# Interface mutations in a minibinder against a bacterial SnoaL-like domain-containing protein

Target sequence: MTRIEQNKQIVNAAFDHAEKGNLEGFLKALSQDFKWTTTGSTGVSGTYDVQGLINEYFPKITASFESMPVIVPDKIIADENHVIRLGHGEGGVAKNGLEYNNIYCFVIEVENEKIKSITEYCDTALVEKAELGQYQISEN

Starting binder sequence, 78 residues: GDDDDDDDDLSDAEIERLIEILENQLEEVDEAAEEIEEYAEENPDGDEEDERRIRSDGKMFAIEQLSLSSAIQELREQ

Computed backbone of the complex, before any changes:
Amino acid sequence: MTRIEQNKQIVNAAFDHAEKGNLEGFLKALSQDFKWTTTGSTGVSGTYDVQGLINEYFPKITASFESMPVIVPDKIIADENHVIRLGHGEGGVAKNGLEYNNIYCFVIEVENEKIKSITEYCDTALVEKAELGQYQISEN
Amino acid sequence: GDDDDDDDDLSDAEIERLIEILENQLEEVDEAAEEIEEYAEENPDGDEEDERRIRSDGKMFAIEQLSLSSAIQELREQ
């Protein structure tokens, strides 16, 4: 298996874990110095290490949705150190009632068979219309 | 100092009470996660919309479980 094919499999497996709710499987695919970046200047934008992902980003995401979108992969390309994963959302409904089916470009660095970074590009106008990251995180 | 965090110093008793609140919340989320799993087992032939709802709820509960567990661990390390 080529390095490029291996990188694609590593990334696809990690995203499949996340889509199935297997967050332990997703997190185990990440390097210790992992960074998640959601680009833009929205309520969910920022750069998060693993603890920030767990304690800040994920709670913001779940608080924003009545129904979380399934991210359907459309295309994957890779080189020796990077994977570009294109996809689109299906079935998403924001807490404010807006249908939320975004489009995504994930730029992913792979090093030593671990995901070192994920940078998410998406339609930030839709993020803002859906008010993602602007809802109260669960109180009870 | 004039640090806002210093204005909110928590006693050991207050920390233990917060842990108890979070543990109760985690138990509620665990029960909800079990309910969606049972529903999925009882409805294996569900349509596409049903499957998406099960997956969406399952992801939300998994995230809540992770976040609550992390918060509890951080408080215990105080």

The binder lays its third helix across a hydrophobic patch formed by target Leu23, Ile54, Phe58 and Met68, covering it with Met60, Ala62, Ile63 and Leu66. On one flank, binder Ser56 and Lys59 hydrogen-bond to the target backbone, and Lys59 pairs with target Glu19. On the other, binder Ser70 and Glu74 hydrogen-bond to target Asn55.

All structures and changes in binding come from computation, not measurement. Each step mutates the working design, the best so far, and is compared with it.

## The middle of helix 3 and nearby binder positions

K59T is expected to reduce affinity sharply. Binder Lys59 forms a salt bridge with target Glu19, donates a hydrogen bond to the backbone of Pro69 and lies against Met68. The variant cannot be placed reliably, but short, neutral threonine is unlikely to replace these contacts.

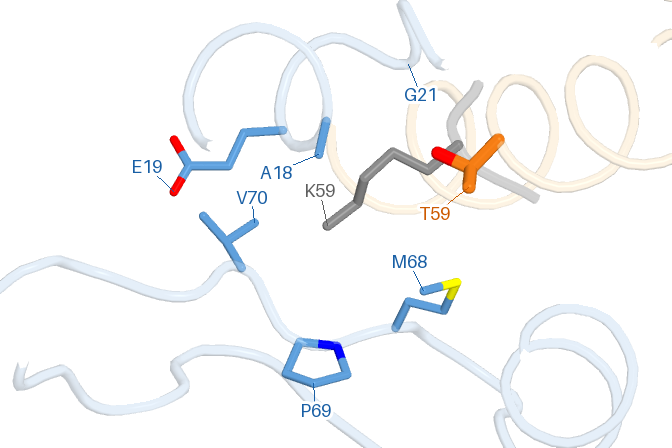
K59T near target Glu19, Met68 and Pro69, with the old side chain in gray, the new one in orange and target residues in blue. These views use one predicted model apiece and draw its polar contacts as dashes; the text counts only contacts that most of the models share.

With E64L, predicted binding is much weaker. Binder Glu64 has no consistent target partner in the starting design, and the variant's position is uncertain, so contacts do not explain the loss.

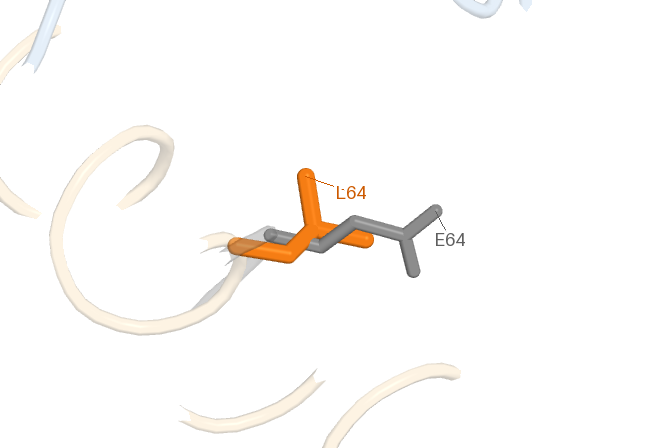
E64L overlaid on the earlier pose, with no target residue close enough to draw.

Q25I and R55Y together send computed binding far down. Binder Gln25, on helix 2, makes no stable contact, while binder Arg55 only grazes target Glu19 and Val70. Removing a positive charge near Glu19 may matter, but no dependable complex emerges and neither mutation is isolated. The starting design stays in place.

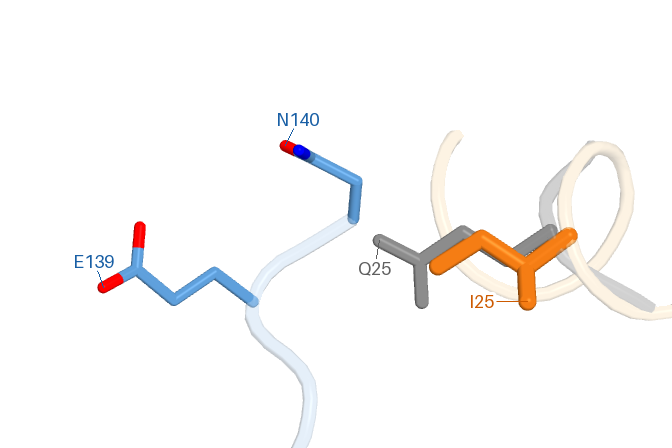
Q25I overlaid on the earlier pose, near target Glu139 and Asn140.

## The two flanks of the hydrophobic patch

R52I is expected to enhance affinity greatly. Binder Arg52 merely brushes target Glu90 and Gly91, whereas isoleucine settles against Val70 and Glu90. A compact hydrophobic group apparently suits this surface better than a long, flexible cation, despite the nearby acid. Farther along, binder Glu64 gains contact with target Thr62 and binder Ser67 with target Pro59, while binder Leu66 leaves target Leu27. R52I enters the working design.

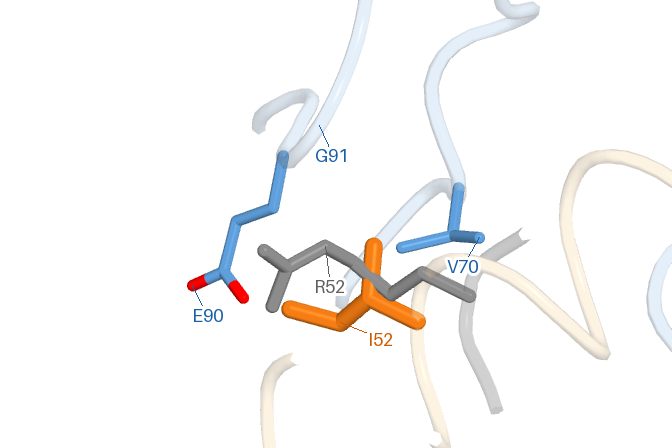
R52I beside target Val70, Glu90 and Gly91.

On this new background, K59T again makes predicted binding much weaker. Threonine only skims target Ala18, Glu19 and Gly21, without the lysine's salt bridge or backbone hydrogen bond, and binder Ile52 loses target Val70. This suggests that the lysine anchors this stretch of helix, and it is retained.

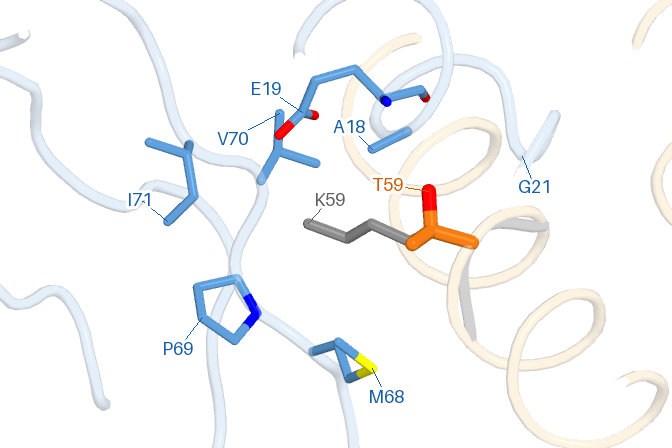
K59T among target Ala18, Glu19, Gly21 and Pro69.

Computed binding goes down steeply with S70D. Binder Ser70 hydrogen-bonds to target Asn55; aspartate keeps that bond, adds one to Gln51 and touches Ile54. However, the contacts with target Glu90, Thr62 and Pro59 that came with R52I disappear. A shifted helix, or the cost of partly burying a charge, may outweigh the local gains, and serine stays.

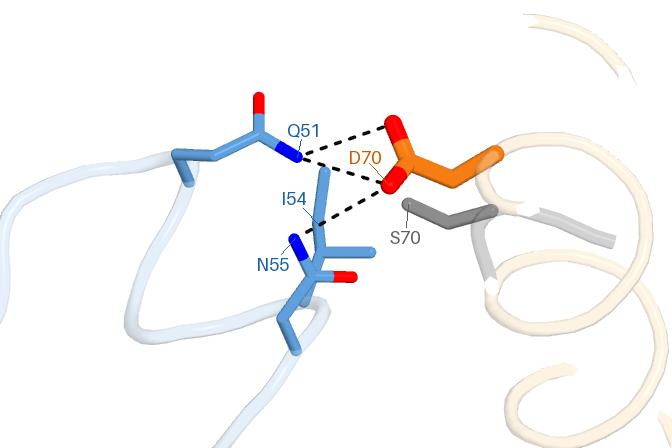
S70D beside target Gln51, Ile54 and Asn55.

Combining M60R with E74I is expected to reduce affinity severely. In the working design, binder Met60 rests on target Thr62 and Met68, and binder Glu74 hydrogen-bonds to target Asn55. The variant has no trustworthy binding position and is dropped. Charge on the hydrophobic patch and loss of a polar partner for Asn55 are both plausible causes.

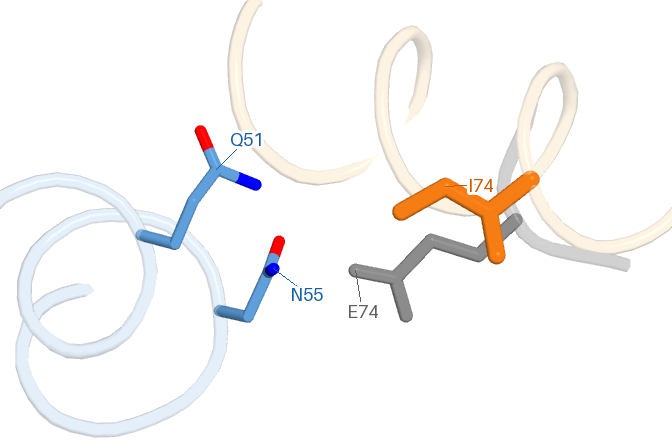
E74I overlaid on the earlier pose, near target Gln51 and Asn55.

Predicted binding is weaker with A71G. Both alanine and glycine make only glancing contact with target Asn55, although binder Ile52 loses target Glu90 in the variant. Glycine's flexibility may destabilize the helix, and the mutation is not kept.

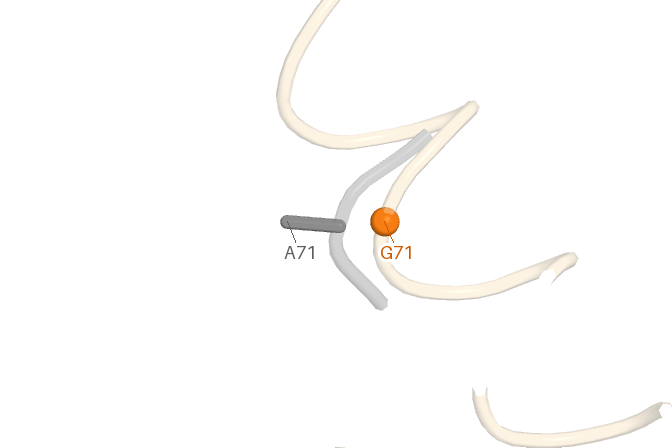
A71G, with no target residue near enough to show.

K59L brings a large fall in computed binding. Leucine preserves the lysine's contact with target Met68 but cannot bond to Glu19 or Pro69, and binder Glu74 loses its bond to target Asn55. Hydrophobic bulk alone seems insufficient here, so lysine remains.

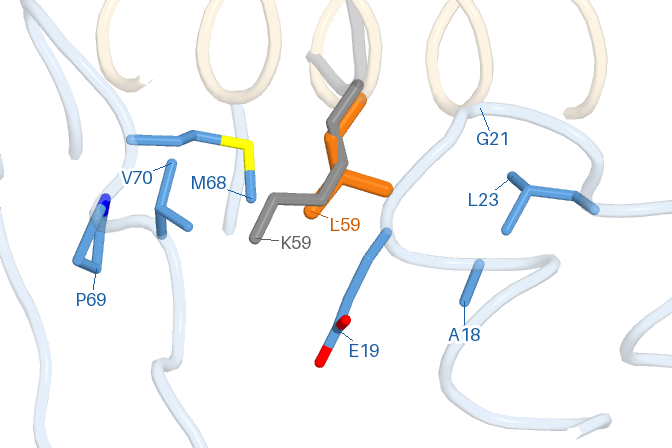
K59L near target Glu19, Met68 and Pro69.

## Binder helices 1 and 2 and the rim of the interface

For I21H with Q25L, predicted binding is far weaker. The original binder residues only approach the target's C-terminus; both replacements lie against target Asn140, and histidine hydrogen-bonds to its backbone. Meanwhile, helix 3 loses contacts with target Thr62 and Pro59, along with the bond from binder Glu74 to target Asn55. Gains at a chain end apparently do not offset losses at the main site, and the pair is discarded.

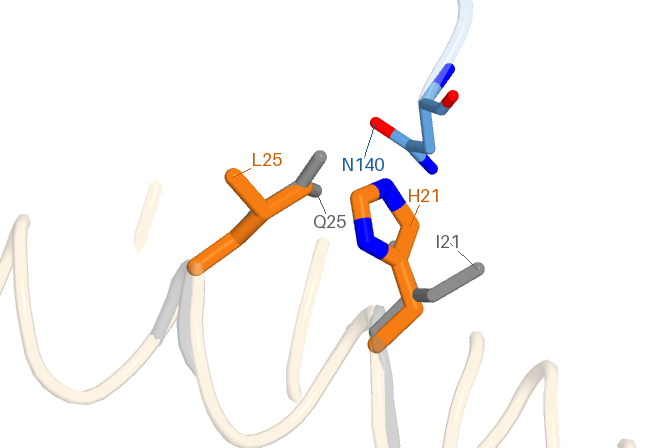
I21H and Q25L near target Asn140, with the old binder overlaid on the new pose.

D3G leaves computed binding essentially unchanged. Neither residue engages the target steadily from helix 1. Binder Ile52 loses target Glu90, which suggests that this contact alone is not decisive. The working design keeps Asp3.

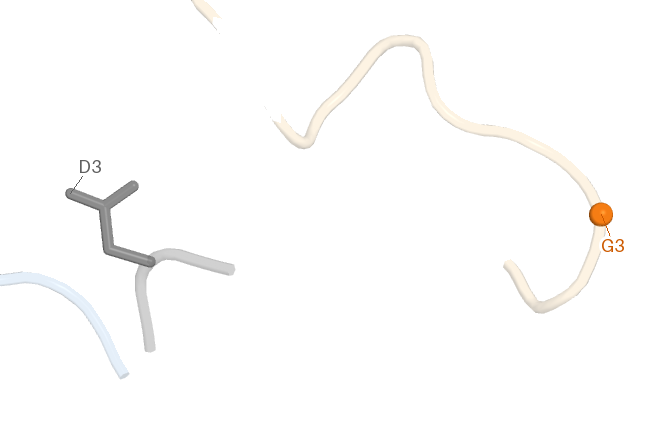
D3G with the old binder overlaid on the new pose and no target residue in drawing range.

The step pairing Q25Y and S67N is expected to reduce affinity substantially. Binder Tyr25 lacks even glutamine's faint contact with the target's C-terminus. Binder Asn67 still meets target Pro59 but gives up serine's hydrogen bond to the backbone of target Ile54, and binder Glu74 releases target Asn55. Either mutation could be responsible, and neither is kept.

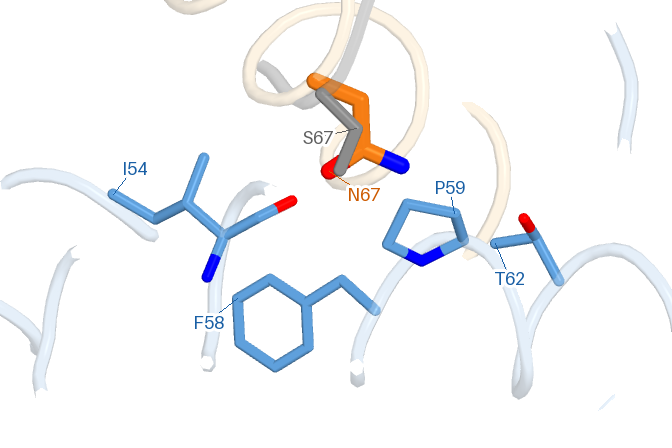
S67N beside target Ile54, Phe58, Pro59 and Thr62.

Computed binding drops markedly with E64Q and E74L. Binder Gln64 touches target Thr62 as glutamate does, while binder Leu74 trades the hydrogen bond to target Asn55 for marginal contact with Gln51 and Asn55. Leucine may suit these amides poorly, although the pair also removes two negative charges. Both glutamates remain.

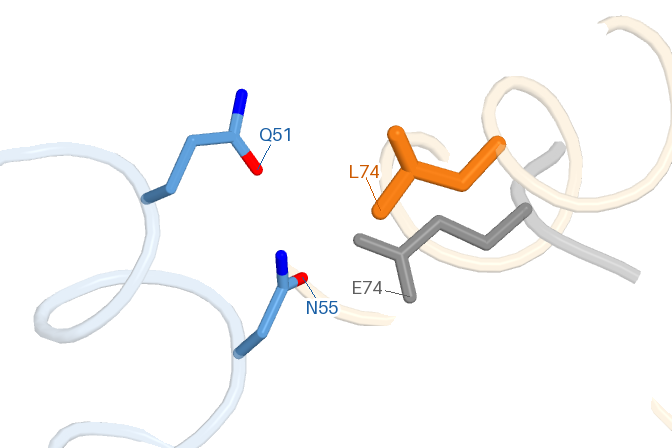
E74L near target Gln51 and Asn55.

E48T plus I52V gives much weaker predicted binding. Threonine removes the like-charge approach of binder Glu48 to target Glu90 but finds no partner, while valine keeps target Val70 and exchanges Glu90 for Gly91. Some packing appears elsewhere, but binder Ser56 loses its hydrogen bond to target Ser67, as does binder Ser67 to target Ile54. The helix may sit less favorably, and the pair is set aside.

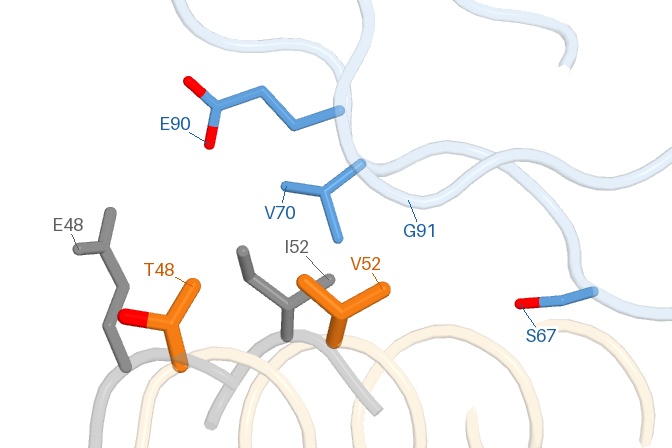
E48T and I52V near target Ser67, Val70, Glu90 and Gly91.

## The target surface from Phe58 to Val70

S67I together with A71R is expected to enhance affinity. Binder Ile67 forfeits serine's bond to the backbone of target Ile54, but leans on Phe58 as well as Pro59. Binder Arg71 has no lasting contact where alanine grazes target Asn55, and binder Ser70 loses its bond to that residue. Wider hydrophobic coverage is a likely explanation, though arginine's contribution cannot be separated. Both mutations join the working design.

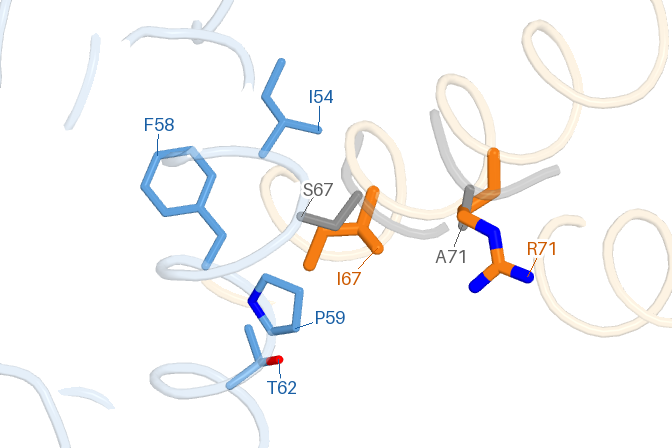
S67I and A71R with target Ile54, Phe58, Pro59 and Thr62.

With S56I and K59R, computed binding goes far down. Binder Arg59 keeps the lysine's bonds and adds one to the backbone of target Met68. Binder Ile56 replaces serine's hydrogen bonds to target Ser67 and Met68 with packing against Ser67, Val70 and Gly91. Binder Ile52 loses target Val70 and Glu90, and binder Arg55 loses a salt bridge to target Glu19. The larger side chains may crowd out their neighbors, and neither is adopted.

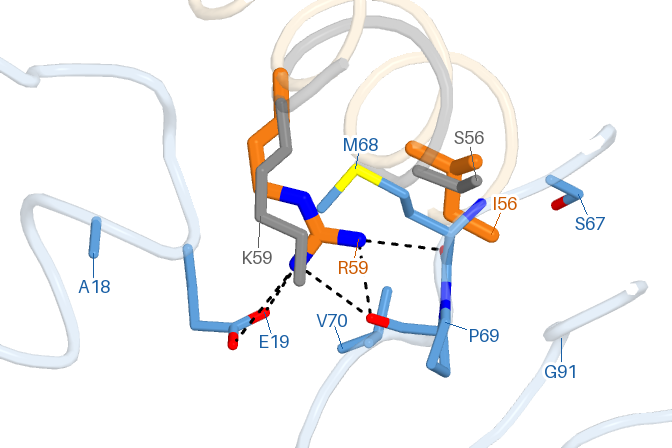
S56I and K59R among target Glu19, Ser67, Met68, Pro69 and Val70.

Predicted binding is about the same after I67V. Valine retains target Pro59 but no longer reaches Phe58, suggesting that a smaller nonpolar side chain suffices. The working design keeps isoleucine.

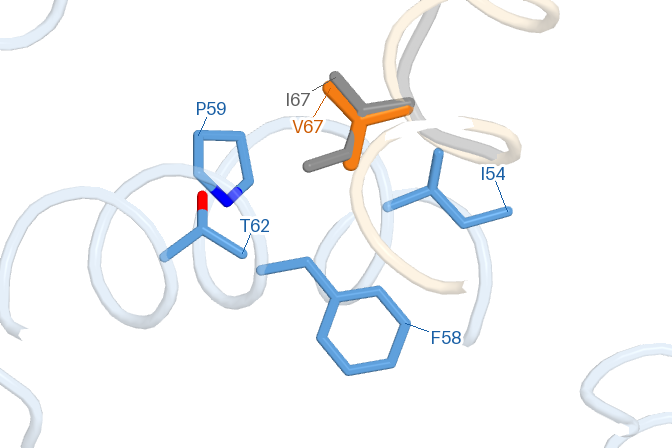
I67V beside target Phe58 and Pro59.

## The whole interface

The best design carries R52I, S67I and A71R. Its predicted binding is far stronger than that of the starting design, and its interface is modelled with confidence.

Final binder sequence: GDDDDDDDDLSDAEIERLIEILENQLEEVDEAAEEIEEYAEENPDGDEEDEIRIRSDGKMFAIEQLILSSRIQELREQ

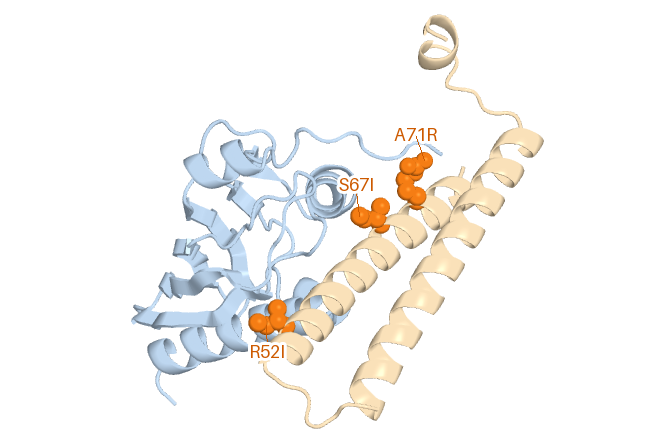
The final complex, with the target in pale blue, the binder in pale orange and side chains that differ from the start as orange spheres.

The predictions favor a helix that covers the target's hydrophobic patch with Met60, Ala62, Ile63 and Leu66, although the last three are never varied. Isoleucine at binder position 52, against target Val70, gives the clearest gain. Isoleucine or valine suits position 67, against target Pro59, at least alongside binder Arg71.

Among the binder's polar residues, Lys59 has the best support, reaching target Glu19 and the Pro69 backbone as threonine and leucine cannot. Paired mutations argue more tentatively for keeping a positive Arg55, a small hydrogen-bonding Ser56 and a polar Glu74. The predictions disfavor leucine at binder position 64, aspartate at 70, glycine at 71, and added local contacts that come at the expense of those along the rest of helix 3.